User: How can a small protein cover a patch of hydrophobic side chains while also satisfying the backbone groups and charges around it? My target is photosystem reaction center subunit H from Methanobacterium, and I have an 87-residue minibinder.

Target sequence: MKVSELMGRKVLDKNAMEIGKVSDVDLMPKEGIIDTITISTGEVWVRNRTFEIKPRDIQQVGDYLILNLEEAEIEGIFEEEEEKAPEKTRLTLTKED

Starting binder: SNAERNQQLLAEFLLIIILIFAEYIIKEAAGDGPISEADARRVATETIRRGVELNADDLGLSDAAVERNFGDAATRRIVDDIWRKLQ

Predicted starting complex, target first:
Amino acid sequence: MKVSELMGRKVLDKNAMEIGKVSDVDLMPKEGIIDTITISTGEVWVRNRTFEIKPRDIQQVGDYLILNLEEAEIEGIFEEEEEKAPEKTRLTLTKED
Amino acid sequence: SNAERNQQLLAEFLLIIILIFAEYIIKEAAGDGPISEADARRVATETIRRGVELNADDLGLSDAAVERNFGDAATRRIVDDIWRKLQ
Repeated sequence: MKVSELMGRKVLDKNAMEIGKVSDVDLMPKEGIIDTITISTGEVWVRNRTFEIKPRDIQQVGDYLILNLEEAEIEGIFEEEEEKAPEKTRLTLTKED
Repeated sequence: SNAERNQQLLAEFLLIIILIFAEYIIKEAAGDGPISEADARRVATETIRRGVELNADDLGLSDAAVERNFGDAATRRIVDDIWRKLQ
């Protein structure tokens, strides 16, 4: 399988719920490691978002990329990434309290 | 079986990534000039072994899949292919 064939592959969570598609793979050639795999949710979720997983989060590679993560864990990743990227508008005064 | 097919697909994925690593590292070792066959083969072998050591467990590859796809004989064939493509 070529890396280009992995790109755009549909991604499911551990419960076979559609999460999105592979949009990128980040490598660290000098270190010899696969750093992260980026998933784009596209229209599957209310908002088109991206998040990164580690190779250990991959359960299976076939017609689909199946993760060892549940949807709720992925939502937690989004919240963490929003804290890094957005500033005031994503503090989400209305969210968790 | 589907489990064996998944293992083989994961191993092929890792192989492609390792080939990318090898190309990068060989280019770095050669700099602006040519690289000797001995140096290229050594760097390729080390890159394959390191890439497997660092990533195979995270990808969930079994010891059997690692031996089949990256054992000594398989690694020699991969290194031969890398050298051939550098020509």

Advisor: It has to match shape and supply partners for the polar groups it takes away from water. Here, binder helix 1 lies across target V3, L6, L27 and P29, while helix 2 meets target G32 to I34, P55 and R56. Every structure and binding effect we discuss is a computational prediction, with no measurement behind it. Each candidate is compared with the parent sequence, meaning the best design so far.

User: Do L14S and F21I together confer improved recognition of the target?

Advisor: No, predicted recognition worsens. In helix 1, L14 only grazes target I34, but F21 nestles among target L27, P29, G32 and I33. The candidate cannot be placed reliably on the target. Losing that broad aromatic ring is a plausible cause, though the swaps are not separated.

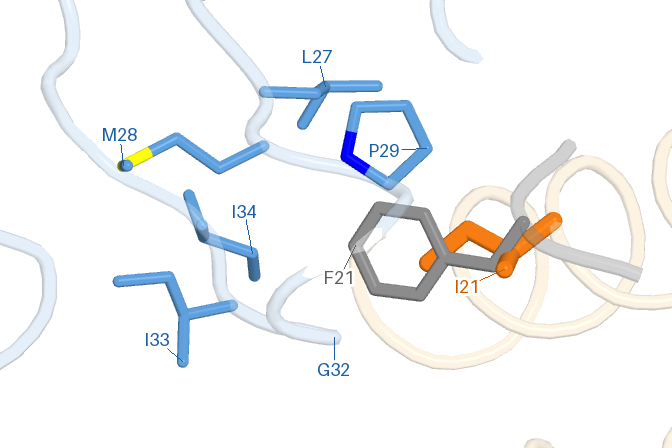
F21I overlaid on the parent's pose, with the old side chain gray, the new one orange, and target residues including L27, P29 and I33 blue. In every panel, a dashed line is a polar contact in that particular model; the text follows the consensus of the predictions, so the two can differ.

User: Is I20F a neutral change as far as binding goes?

Advisor: No, it's predicted to be beneficial. Both side chains rest against target L27 from helix 1, so the partner stays the same, but the larger ring may cover this hydrophobic spot more fully. I20F joins the parent sequence.

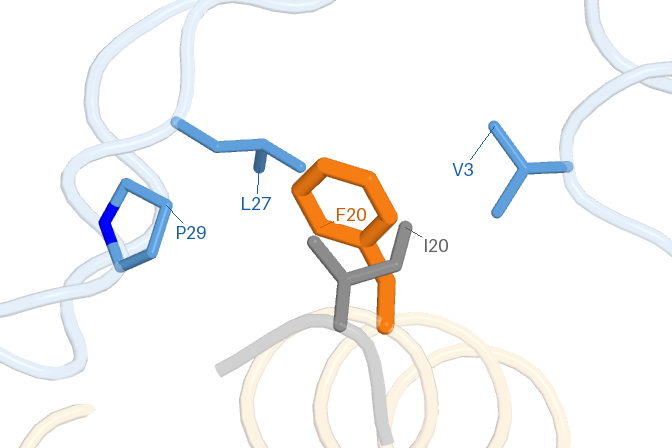
I20F beside target V3, L27 and P29.

User: Does the F13Y, I16L candidate bind less well than the parent sequence?

Advisor: Yes, less well, according to the prediction. In helix 1, F13 touches target M1 and L6, and I16 lies along target M1, K2 and V3. No dependable arrangement emerges after the swaps. Tyrosine's hydroxyl may be awkward among nonpolar neighbours, or leucine's different branching may fit poorly.

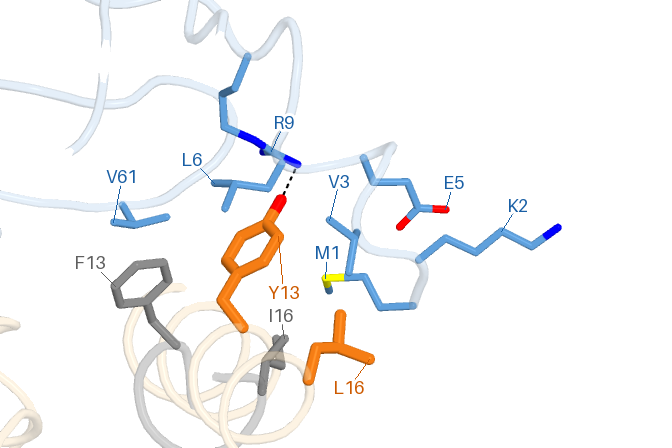
F13Y and I16L near target M1, K2, V3 and L6.

User: What is the expected affinity change for I17N with E28R?

Advisor: A large predicted decrease. In helix 1, I17 sits against target L27 and I34, and E28 forms a salt bridge with target K30. The candidate's placement is uncertain. Either swap could contribute: asparagine brings a polar amide to a greasy surface, and arginine puts a positive charge near a lysine.

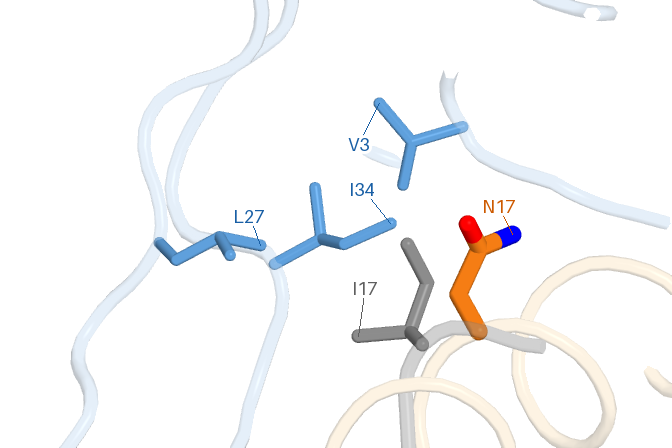
I17N with target V3, L27 and I34.

User: Would you expect D58F to destabilise the binder–target complex?

Advisor: Yes, the complex is predicted to be greatly destabilised. D58, in helix 2, shares a backbone-to-backbone hydrogen bond with target R56, and in the starting design they also form a salt bridge. The candidate has no convincing binding mode, perhaps because a bulky, uncharged ring cannot complement arginine as a carboxylate does.

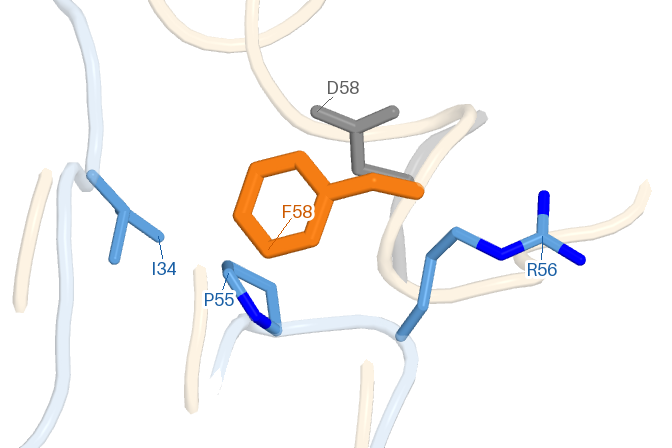
D58F overlaid on the parent's pose, near target I34, P55 and R56.

User: Suppose someone swaps in F13V and N55W. Would that be an upgrade for binding?

Advisor: No, a steep predicted downgrade. F13 contacts target M1 and L6. N55, in helix 2, hydrogen-bonds to the backbone of target G32 and I34 while fitting against I33 and I34. The new contacts cannot be trusted. Tryptophan probably cannot reproduce the small amide's bonds, and valine has less reach than phenylalanine, but their shares are unknown.

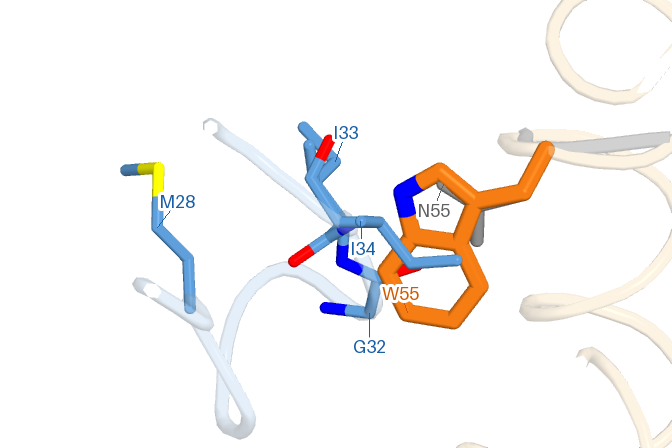
N55W superimposed on the parent's pose, with target G32, I33 and I34.

User: Does L9I improve recognition of the target?

Advisor: No, modelled recognition worsens. L9 in helix 1 only brushes target V61, whereas isoleucine settles against it. Elsewhere, binder R50 stops leaning on target E31. These contacts do not clearly explain the result, and closer local packing evidently guarantees nothing.

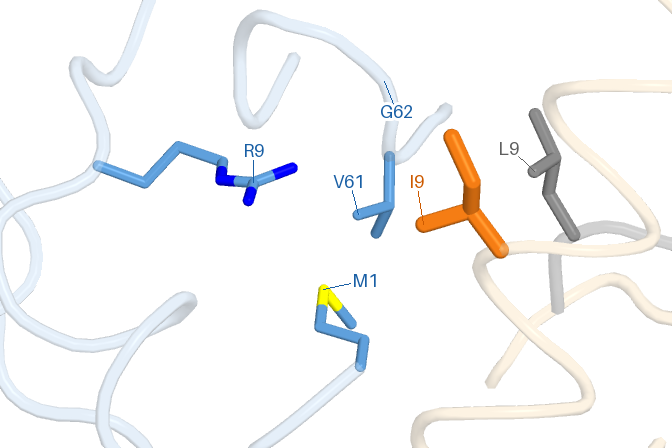
L9I beside target M1, V61 and G62.

User: Is I25N neutral for binding?

Advisor: No, the computed effect is beneficial. I25 in helix 1 hardly reaches target P29, while asparagine hydrogen-bonds to that residue's backbone. A polar group may suit this edge of the site, even though packing is lost between binder R50 and target E31, and between binder N55 and target I33. I25N is carried forward.

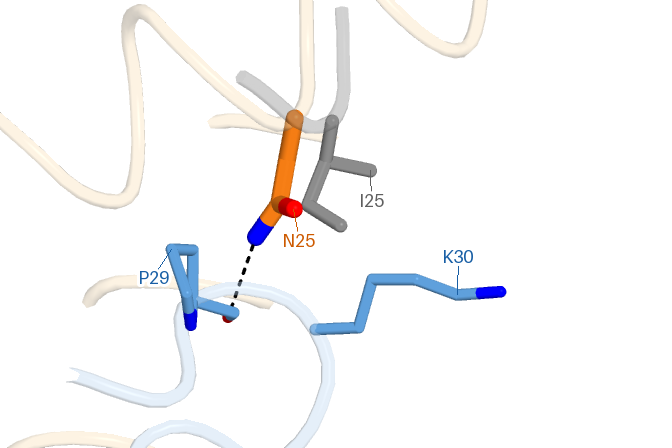
I25N next to target P29 and K30.

User: Does a candidate with I17Y and D58Y bind less well than this parent sequence?

Advisor: Yes, it is predicted to bind far less well. In the parent, I17 meets target L27 and I34, and D58 lies against target R56 in a salt bridge. The candidate finds no reliable position. Tyrosine may crowd the first site and removes the charge at the second, so either could be responsible.

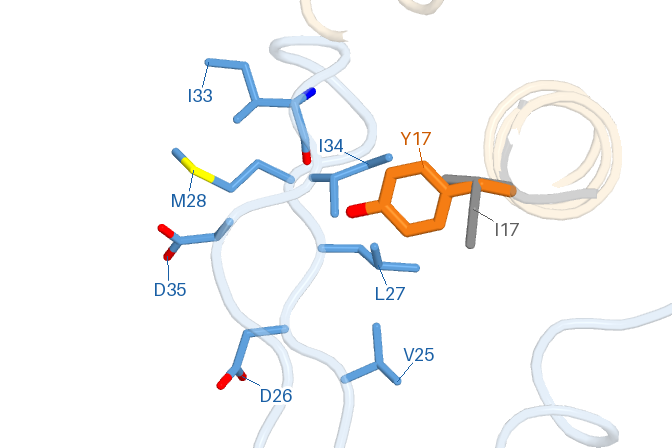
I17Y overlaid on the parent's pose, among target residues including L27 and I34.

User: What affinity change is expected for I17A?

Advisor: A decrease is expected. Alanine still touches target L27 and I34, but probably fills the space less well than isoleucine. Binder F13 gains contact with target I34, and binder N55 with target I33. Meanwhile, binder F21 loses target M28, and binder N25 loses its bond to target P29.

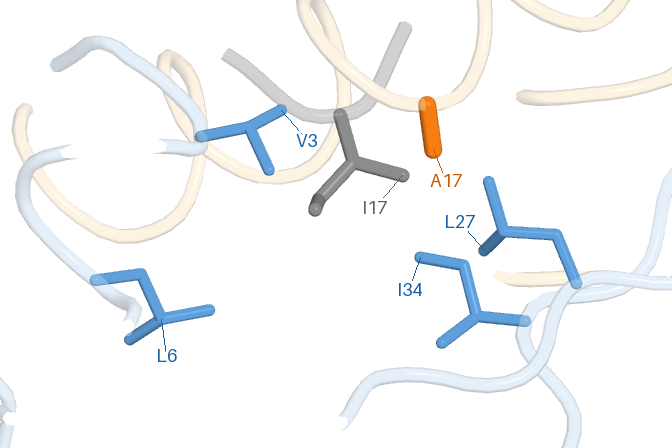
I17A with target V3, L6, L27 and I34.

User: Would you expect I16R to destabilise the complex?

Advisor: No, predicted stability stays about the same. I16 contacts target M1 and K2, while arginine keeps only M1. That suggests a hydrophobic side chain is not essential here. The parent sequence is unchanged.

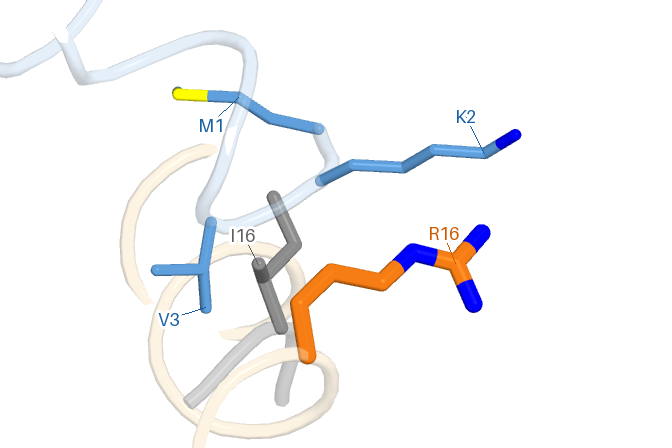
I16R alongside target M1, K2 and V3.

User: Suppose L59Q goes in. Is that an upgrade for binding?

Advisor: No, a major downgrade in the prediction. L59 in helix 2 rests on target P55, and with glutamine the binder has no well-defined placement. Proline's nonpolar ring probably suits leucine much better than an amide that needs hydrogen-bond partners.

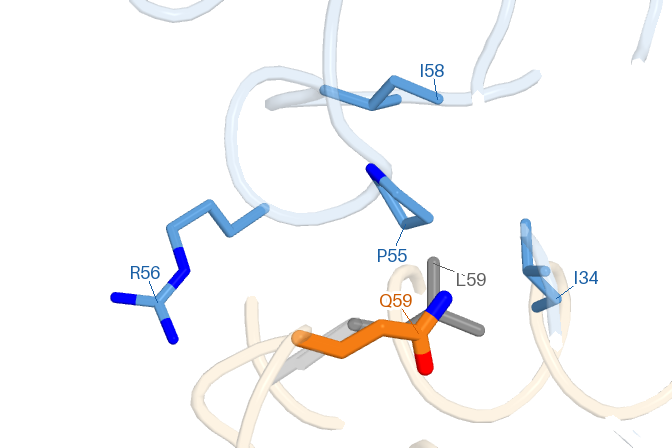
L59Q near target I34, P55, R56 and I58.

User: Do F13L and I16D confer improved recognition?

Advisor: Yes, predicted recognition improves greatly. In this parent, F13 touches target L6 and V61. L13 instead fits against target V3 and L6, with a backbone-to-backbone hydrogen bond to M1. I16 touches target M1 and K2, whereas D16 keeps K2 and hydrogen-bonds to the backbone of V3.

Binder E12 also gains a bond to the backbone of target M1, binder I17 reaches target V3, and binder N55 regains target I33, although binder N25 loses its bond to target P29. The pair may seat the target's N-terminus better, but neither swap can be credited alone. Both enter the parent sequence.

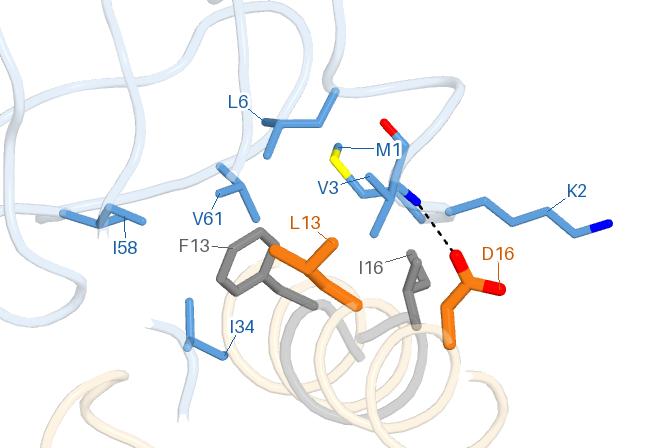
F13L and I16D with target M1, K2, V3 and L6.

User: Is F21L with D58L a neutral change?

Advisor: No, it's predicted to be highly detrimental. L21 keeps target L27, P29 and G32 but lacks the ring's contacts with M28 and I33. L58 keeps the backbone bond to target R56 but loses the salt bridge. Binder F20 also loses target P29. Reduced coverage and lost charge pairing may both matter.

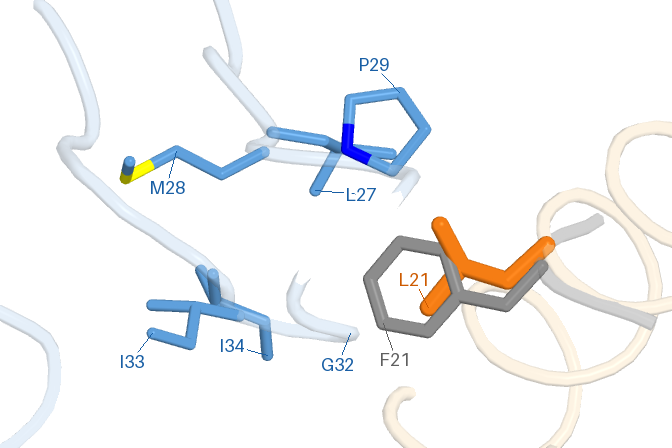
F21L among target L27, M28, P29, G32 and I33.

User: Does the E12R, L13K candidate bind less well than the parent sequence?

Advisor: Yes, far less well, as modelled. In helix 1, E12 and L13 both hydrogen-bond to the backbone of target M1, and L13 sits against target V3 and L6. No trustworthy complex emerges for the candidate. Burying lysine there could be costly, and added positive charge may be unwelcome near the target's N-terminus.

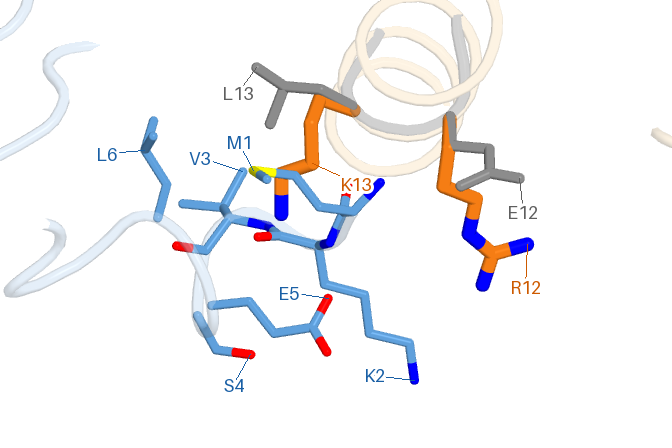
E12R and L13K overlaid on the parent's pose, beside target M1 through L6.

User: What is the expected affinity change for E4D?

Advisor: None to speak of is predicted. Neither side chain at this helix 1 position makes lasting contact with the target, and the charge is preserved, which probably explains the indifference. The parent sequence keeps E4.

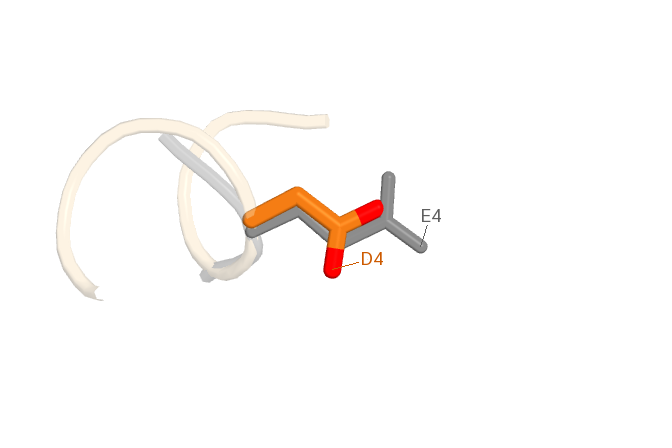
E4D, with no target residue near enough to be drawn.

User: Would you expect E46D to destabilise the complex?

Advisor: No, computed stability is about the same. Neither acid engages the target steadily from this helix 2 position. Binder Y24 picks up contact with target K30, without evident benefit, and the swap is not kept.

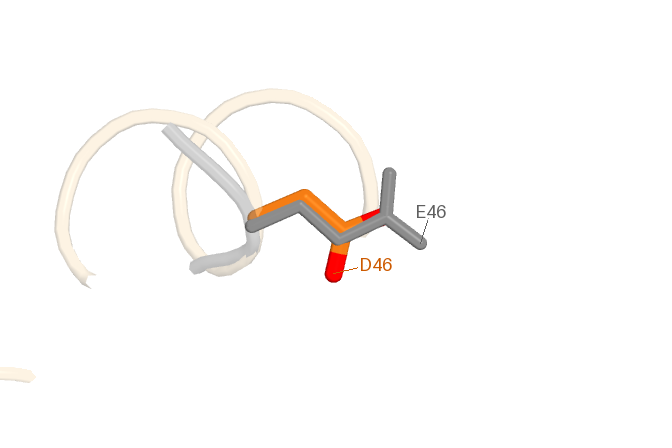
E46D, with no target residue within drawing range.

User: Which design is best overall, and what does this target want from a binder?

Advisor: The best carries F13L, I16D, I20F and I25N. It is predicted to bind far better than the starting design, and its interface is modelled with confidence.

Final binder: SNAERNQQLLAELLLDIILFFAEYNIKEAAGDGPISEADARRVATETIRRGVELNADDLGLSDAAVERNFGDAATRRIVDDIWRKLQ

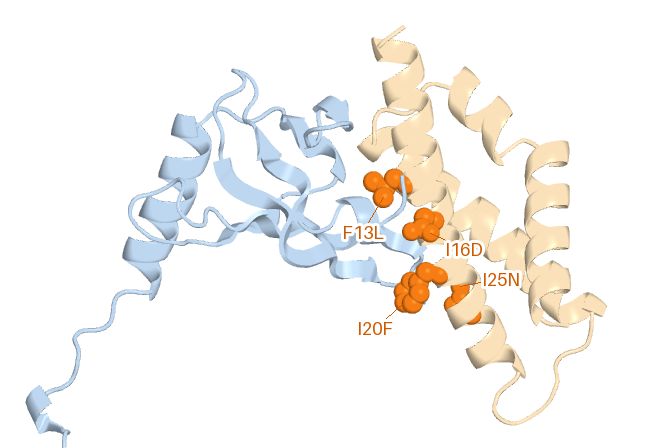
The whole final complex, with the target pale blue, the binder pale orange, and side chains that differ from the start as orange spheres.

The predictions favor a well-fitted hydrophobic face on binder helix 1: leucine at 13 against target V3 and L6, isoleucine at 17 against target V3, L27 and I34, and aromatic rings at 20 and 21 over target L27 and P29. Binder L9 and L10 cover target V61, while helix 2 puts L54 on target I33 and L59 on target P55.

Around that face, they favor polar side chains that meet the target's backbone: binder N6 with target V61, E12 with M1, D16 with V3, R50 with E31, and N55 with G32 and I34. Binder D58 supplies a negative charge for target R56. Asparagine is preferred to isoleucine at 25, although its hydrogen bond is absent from the final model, and L13 and D16 are supported only as a pair.

Single swaps argue against shrinking binder I17 to alanine, making L59 polar, putting an aromatic ring at 58, or using isoleucine at 9. Paired swaps suggest, less directly, avoiding polar or oversized residues at 17, smaller ones at 21, bulk at 55, and positive charge at 12, 13 or 28.